# Reading a nanobody's interface with a FeoA-like domain

Look first at one arginine, on a loop of the target. The nanobody's framework holds it by both backbone and side chain, while the CDR3 loop runs along a nearby strand. Our target is a ferrous iron transporter FeoA-like domain-containing protein.

Target sequence: MVAALVDVPANEWIELIDVPDDESRARLLRLGLLDGRVKCHRRIRNGPVVVRRRGTEVALGRPLAREVTVERAGRHGEQR

Starting nanobody: QVQLVETGGGLVQPGGSLRLSCTASGFTFSNYIFNWVRQAPGKGLEWLSGINGGGDKTYYADSVKGRFTISRDNAKNTLYLQMNSLQPDDTAVYFCARMVVPDISVTKVYWGQGTQVTVSS

Predicted structure:
């Protein structure tokens, strides 16, 4: 299922598949978020979207998260 | 290593005030955006307020606008949250966090340990 990152429920595994601009893409790549599945780790009401991979938490601002396209993997995911 | 330590929580009556502090170490404090986030008992996380590195731009959730004031003292590496007109619904653990505000791109997240605020008669 393809969705905007901002709409993904907490505790779902996702893969980031489209990022709106090159600067954001470069930052996500350097943080290790574009080369496999990540977990939509926390939902912060009115706040940024927090994802987690390999013990690192990364926050994406909501305007960016609305424009990032993900493929949802449901509750199926990588070992923590 | 990044370290964030919150203080100033406690028990306060409805209508009262508290000032929270978050002392930072291990990085250049003035280069980073800071936020306050809270978690009420049995509830999820709620973003409350953010402030840019220079302290001249502040952001608030509607639920706290007008009652809470975020500020920072870059000489003391300290972030503050002045909370006025506290209500029982403000009871929560309050965290400082080094992360983006809602309309900025992407960063690693660093959290403090949290400080408990209880508003009760």
């Amino acid at each position: 299922m393809v969705a905007a990152l901002v709409d993904v429920p907490a505790n779902e595994w996702i893969e980031l598949i489209d990022v709106p601009d090159d600067e954001s893409r470069a930052r996500l790549l350097r943080l290790g978020l574009l080369d496999g599945r990540v977990k939509c780790h926390r939902r912060i009401r009115n706040g940024p979207v927090v994802v987690r991979r390999r013990g690192t938490e990364v926050a994406l601002g909501r305007p960016l998260a609305r424009e990032v396209t993900v493929e949802r993997a449901g509750r199926h995911g990588e070992q923590r | 290593q990044v370290q964030l330590v919150e203080t100033g929580g406690g028990l306060v009556q409805p209508g009262g005030s508290l000032r929270l502090s978050c002392t930072a170490s291990g990085f250049t404090f003035s280069n980073y955006i800071f936020n306050w986030v809270r978690q009420a008992p049995g509830k999820g996380l709620e973003w409350l307020s953010g402030i840019n590195g220079g302290g001249d731009k502040t952001y608030y959730a509607d639920s706290v606008k007008g009652r809470f004031t975020i500020s920072r003292d870059n000489a003391k590496n300290t972030l503050y949250l002045q909370m006025n007109s506290l209500q029982p619904d403000d009871t929560a653990v309050y965290f400082c966090a080094r992360m983006v505000v809602p309309d900025i791109s992407v960063t690693k997240v660093y959290w403090g340990q949290g400080t408990q605020v209880t508003v009760s008669s």

That arginine is the target's Arg45, and the strand runs from Thr56 to Leu60. Numbering is sequential along each chain, with no antibody scheme. Every structure and outcome we discuss is predicted by a model, not measured. Each variant makes one swap in the working design, the best so far.

## I104R

We begin in CDR3 with I104R, which the model finds far more likely to bind. Ile104 makes a backbone hydrogen bond to the target's Gly61. Arginine instead forms salt bridges with the target's Asp21 and Glu67, and reaching these acids probably explains the gain. We keep Arg104.

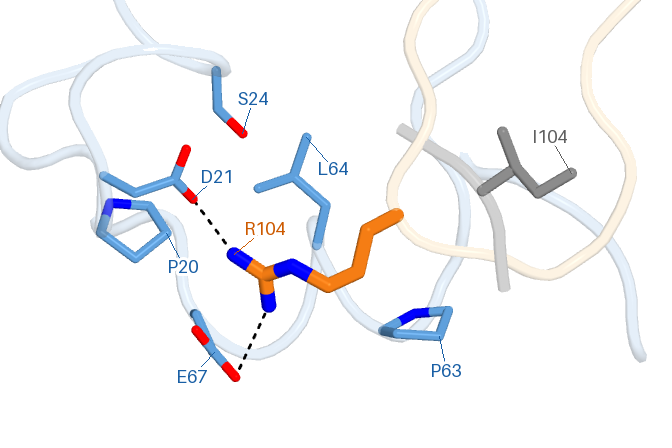
I104R, with the old side chain gray, the new one orange, and target residues including Asp21 and Glu67 blue. Here and below, any dashes link polar atoms that lie close in one sampled model; the text counts only contacts that most of the models share.

## V106Y

With V106Y, predicted binding becomes much less likely. Val106 rests against the target's Leu28 and Leu60. Tyrosine leaves Leu28 and spreads across Arg27, Leu31, Val58, Leu60 and Leu64. It touches more of the target, but the ring may be too bulky for this leucine-lined patch.

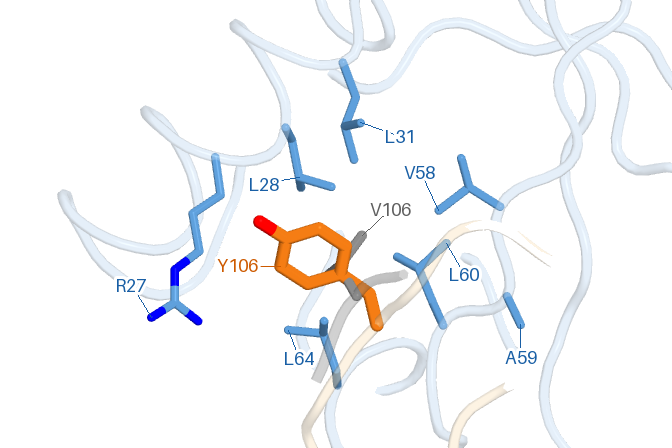
V106Y among the target's Arg27, Leu28, Leu31 and Leu60.

## R104Q

R104Q is less likely to bind, by the model. Neutral glutamine gives up the salt bridges to the target's Asp21 and Glu67 and only grazes Arg27. Being polar is apparently not enough here.

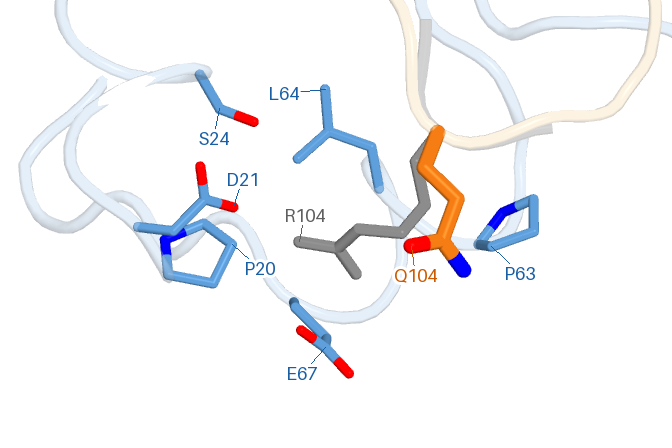
R104Q with the target's Asp21, Leu64 and Glu67.

## V106E

V106E sharply lowers the modelled chance of binding. Glutamate still touches the target's Leu28 and Leu60, and even forms a salt bridge with Arg27. The cost of placing a charge among leucines probably outweighs that pairing.

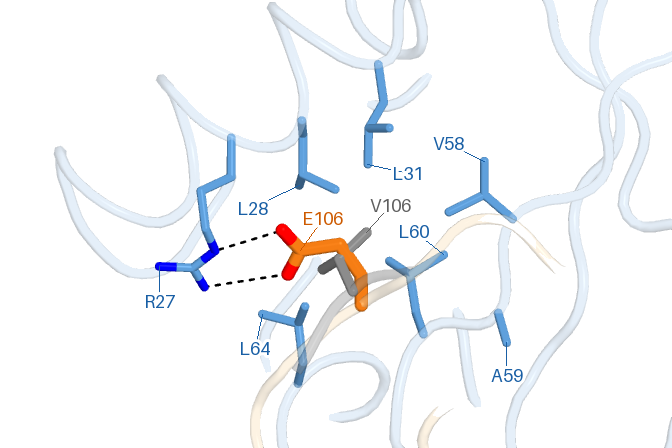
V106E beside the target's Arg27, Leu28 and Leu60.

## D103S

The model rates D103S less likely to bind. Asp103, in CDR3, only brushes the target from Gly61 to Leu64, and serine brushes Gly61 and Pro63. The binder's Val106 also trades the target's Leu60 for Arg27. Such light contacts at position 103 offer no clear explanation.

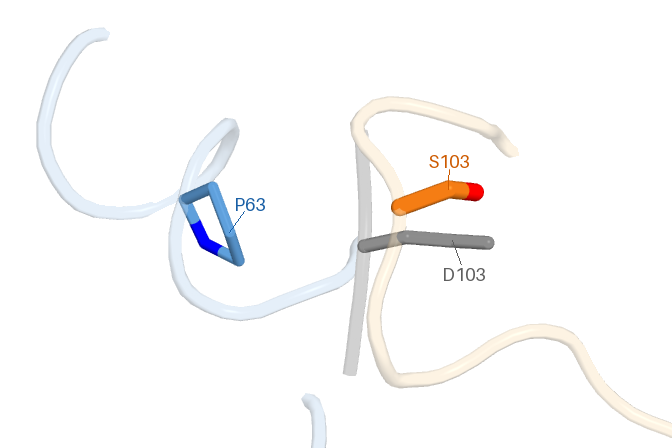
D103S near the target's Pro63.

## V106Q

Now V106Q, a variant far less likely to bind in the prediction. Glutamine keeps valine's target partners, Leu28 and Leu60, and adds Arg27 and Leu64. It is neutral, so charge cannot be the whole story. Taken with tyrosine and glutamate, it suggests that the patch prefers something compact and nonpolar.

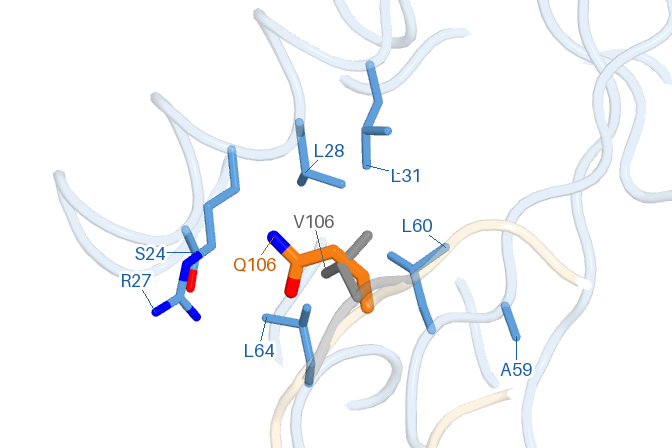
V106Q with the target's Arg27, Leu28, Leu60 and Leu64.

## S105L

S105L makes binding far less likely, according to the model. Serine and leucine both make this CDR3 position's backbone hydrogen bond to the target's Gly61. Elsewhere, the binder's Met99 and Trp111 lose touch with the target's Ala59 and Arg42, respectively. The local contacts don't explain the drop; perhaps leucine alters the loop's shape.

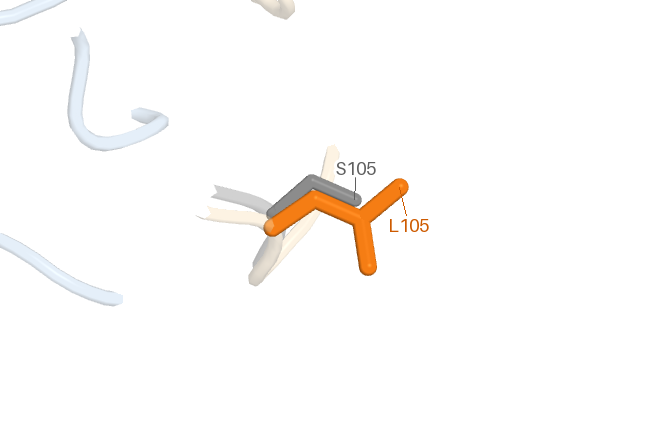
S105L, with no target residue near enough to draw.

## D103W

For D103W, the computed likelihood of binding falls. Like aspartate, tryptophan merely skims the target's Gly61, Arg62 and Pro63, so its large ring finds little to hold. Both replacements tried here remove a negative charge near Arg62, which might matter, although no salt bridge appears.

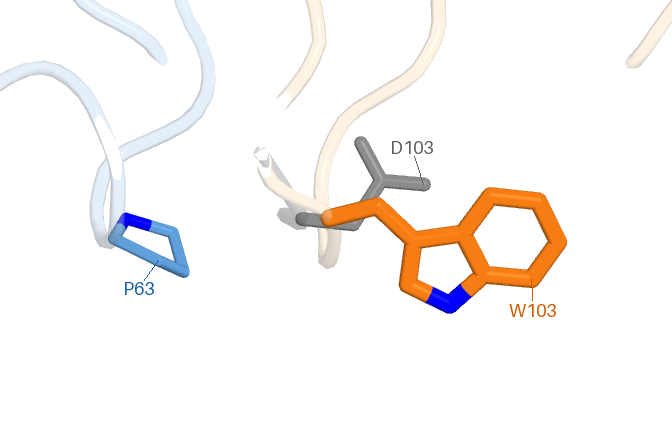
D103W near the target's Pro63.

## V100P

For V100P, the computed likelihood of binding rises. In the working design, CDR3's Val100 touches the target's Ala59; proline also reaches Pro48, Leu60 and Gly61. The binder's Val37 gains contact with the target's Ile44, though Met99 loses Ala59. Proline's ring may both fit this surface and steady the loop. Pro100 joins the working design.

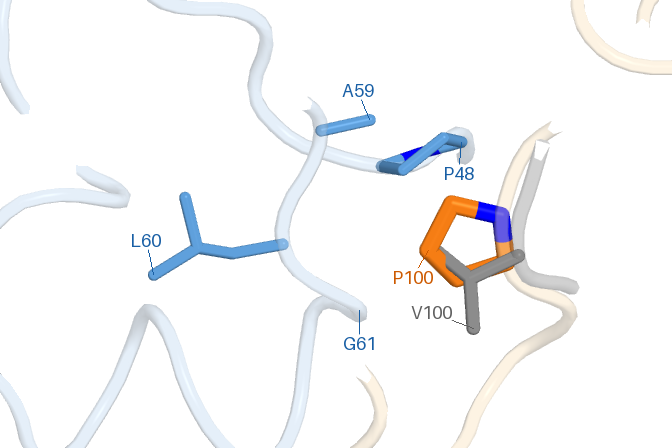
V100P against the target's Pro48, Ala59, Leu60 and Gly61.

## R104Y

R104Y leaves the predicted chance of binding about the same. The salt bridges go, but tyrosine lies against the target's Pro63, Leu64 and Glu67, hydrogen-bonds to Glu67, and makes a hydrogen bond involving backbone with Arg27. These contacts seem to compensate. Arg104 stays.

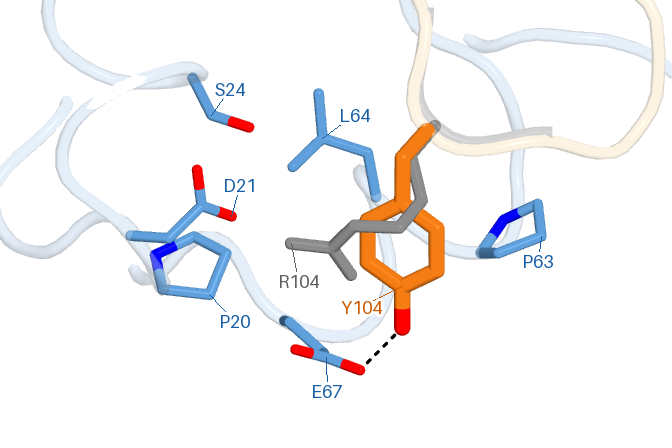
R104Y with the target's Pro63, Leu64 and Glu67.

## R104K

By the model, R104K is about as likely to bind as the working design. Lysine loses the target's Asp21, keeps the Glu67 salt bridge, and leans on Pro63 and Leu64. Notice that arginine, tyrosine and lysine all bond to Glu67, which suggests it is the more important acid. We retain arginine.

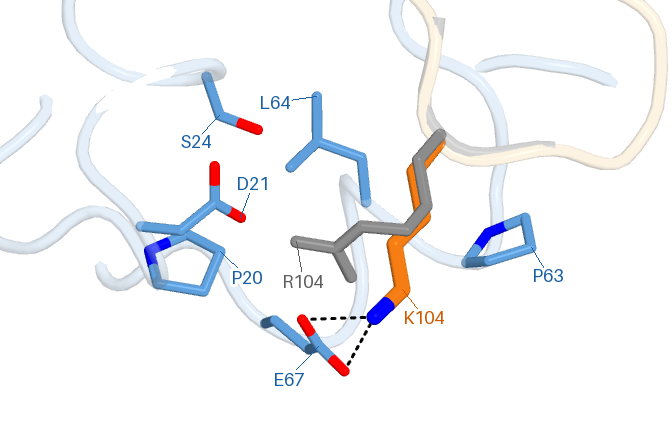
R104K with the target's Asp21, Pro63, Leu64 and Glu67.

## V109K

Binding is predicted to be much less likely with V109K. Val109, in CDR3, covers the target strand's Glu57, Val58 and Ala59. Lysine keeps the backbone bond to Glu57, adds a salt bridge to it and touches Val50, but abandons Val58 and Ala59. The binder's Trp111 also loses its hydrogen bond to Glu57. The new charge pair seems a poor trade.

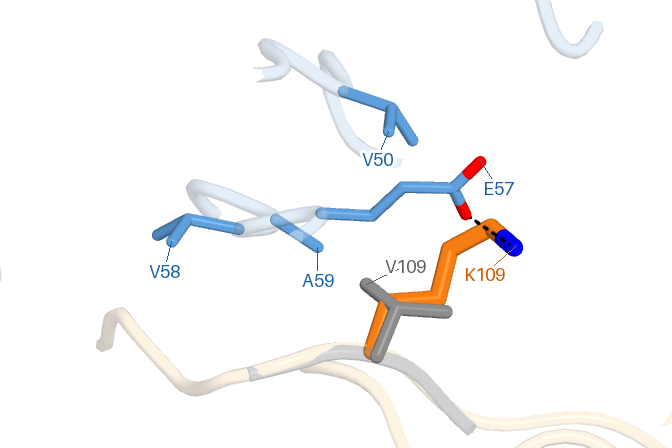
V109K beside the target's Val50, Glu57, Val58 and Ala59.

## T107P

T107P comes out of the model far less likely to bind. This CDR3 position retains a backbone hydrogen bond to the target's Ala59, but the binder's Ser105 loses its bond to Gly61, and Arg104 slips off Leu64. Proline restricts the backbone and lacks an amide hydrogen, so it plausibly distorts the pairing along the strand.

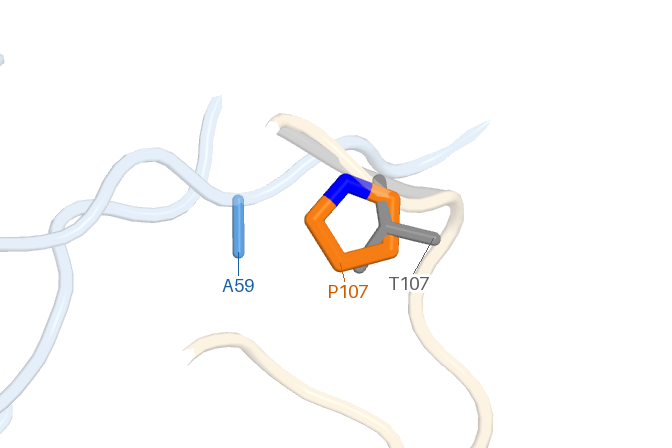
T107P next to the target's Ala59.

## D103S alongside Pro100

With Pro100 in place, D103S again makes predicted binding less likely. Both side chains lightly touch the target from Gly61 to Leu64, while the binder's Pro100 loses the target's Pro48. The cause remains unclear, though the lost charge is still a candidate.

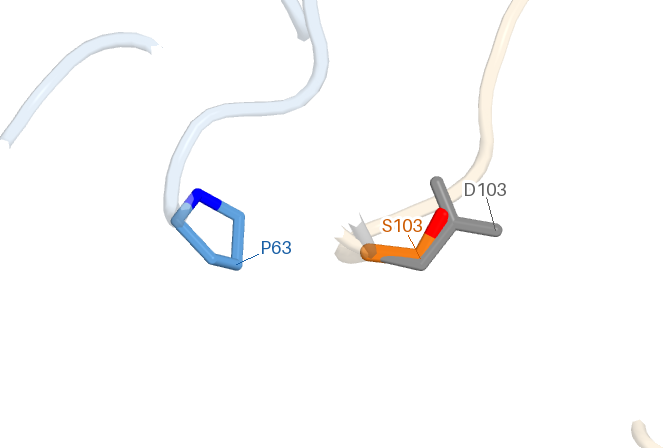
D103S and the target's Pro63.

## R104Q alongside Pro100

On this working design, R104Q reduces the modelled likelihood of binding. Glutamine now settles against the target's Pro63 and Leu64, but bonds to neither Asp21 nor Glu67. That fits our inference that this position should engage Glu67.

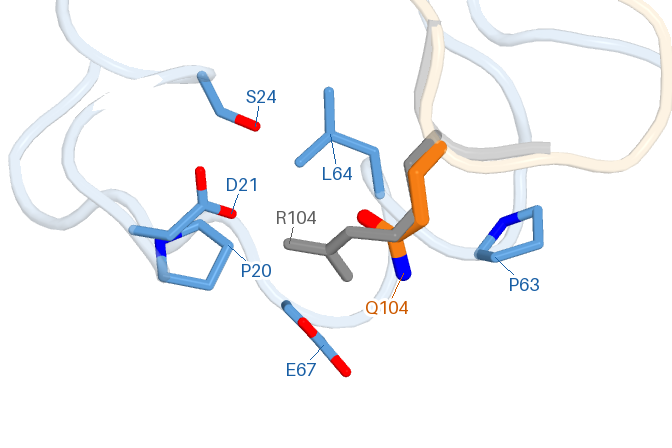
R104Q among the target's Asp21, Pro63, Leu64 and Glu67.

## I33A

I33A, in CDR1, is more likely to bind, by the model. Neither isoleucine nor alanine makes lasting contact with the target. Elsewhere, the binder's Met99 regains the target's Ala59, and Pro100 loses Pro48. The effect is presumably indirect, perhaps giving CDR3 room to settle. We keep Ala33.

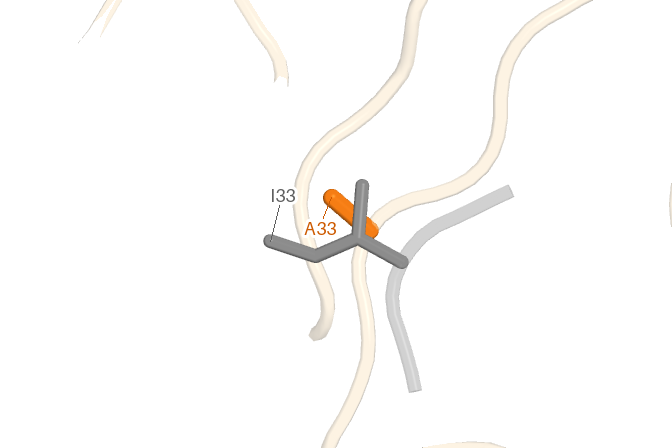
I33A, with no target residue near enough to draw.

## I33A, V100P and I104R together

The top-ranked design carries these three swaps. The model finds it far more likely to bind than the starting nanobody, and is confident in its interface.

Final sequence: QVQLVETGGGLVQPGGSLRLSCTASGFTFSNYAFNWVRQAPGKGLEWLSGINGGGDKTYYADSVKGRFTISRDNAKNTLYLQMNSLQPDDTAVYFCARMPVPDRSVTKVYWGQGTQVTVSS

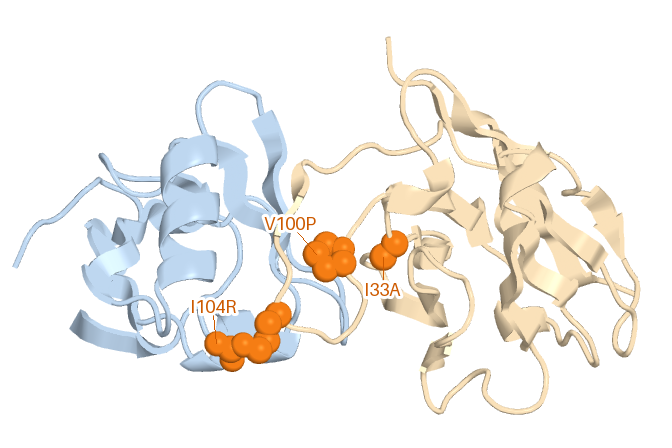
The whole complex, target pale blue and binder pale orange, with the I33A, V100P and I104R side chains as orange spheres.

So what does this target want? The predictions favor a CDR3 that pairs backbone to backbone, with the binder's Ser105, Thr107 and Val109 meeting the target's Gly61, Ala59 and Glu57. Alongside, framework residues Leu45, Glu46 and Trp47 hold the target's Arg45, and Val37 and Trp111 rest on its Ile44, though no swap tests those contacts.

On the binder, they favor compact, nonpolar valines at 106 and 109, and a side chain at 104 that bonds to the target's Glu67: arginine, lysine or tyrosine. They also prefer proline at 100 and, for less evident reasons, alanine at 33, aspartate at 103 and serine at 105. They argue against bulky or polar residues at 106, lysine at 109, leucine at 105 and proline at 107. Here, an added salt bridge seems to help only when it spares the nonpolar packing along the strand.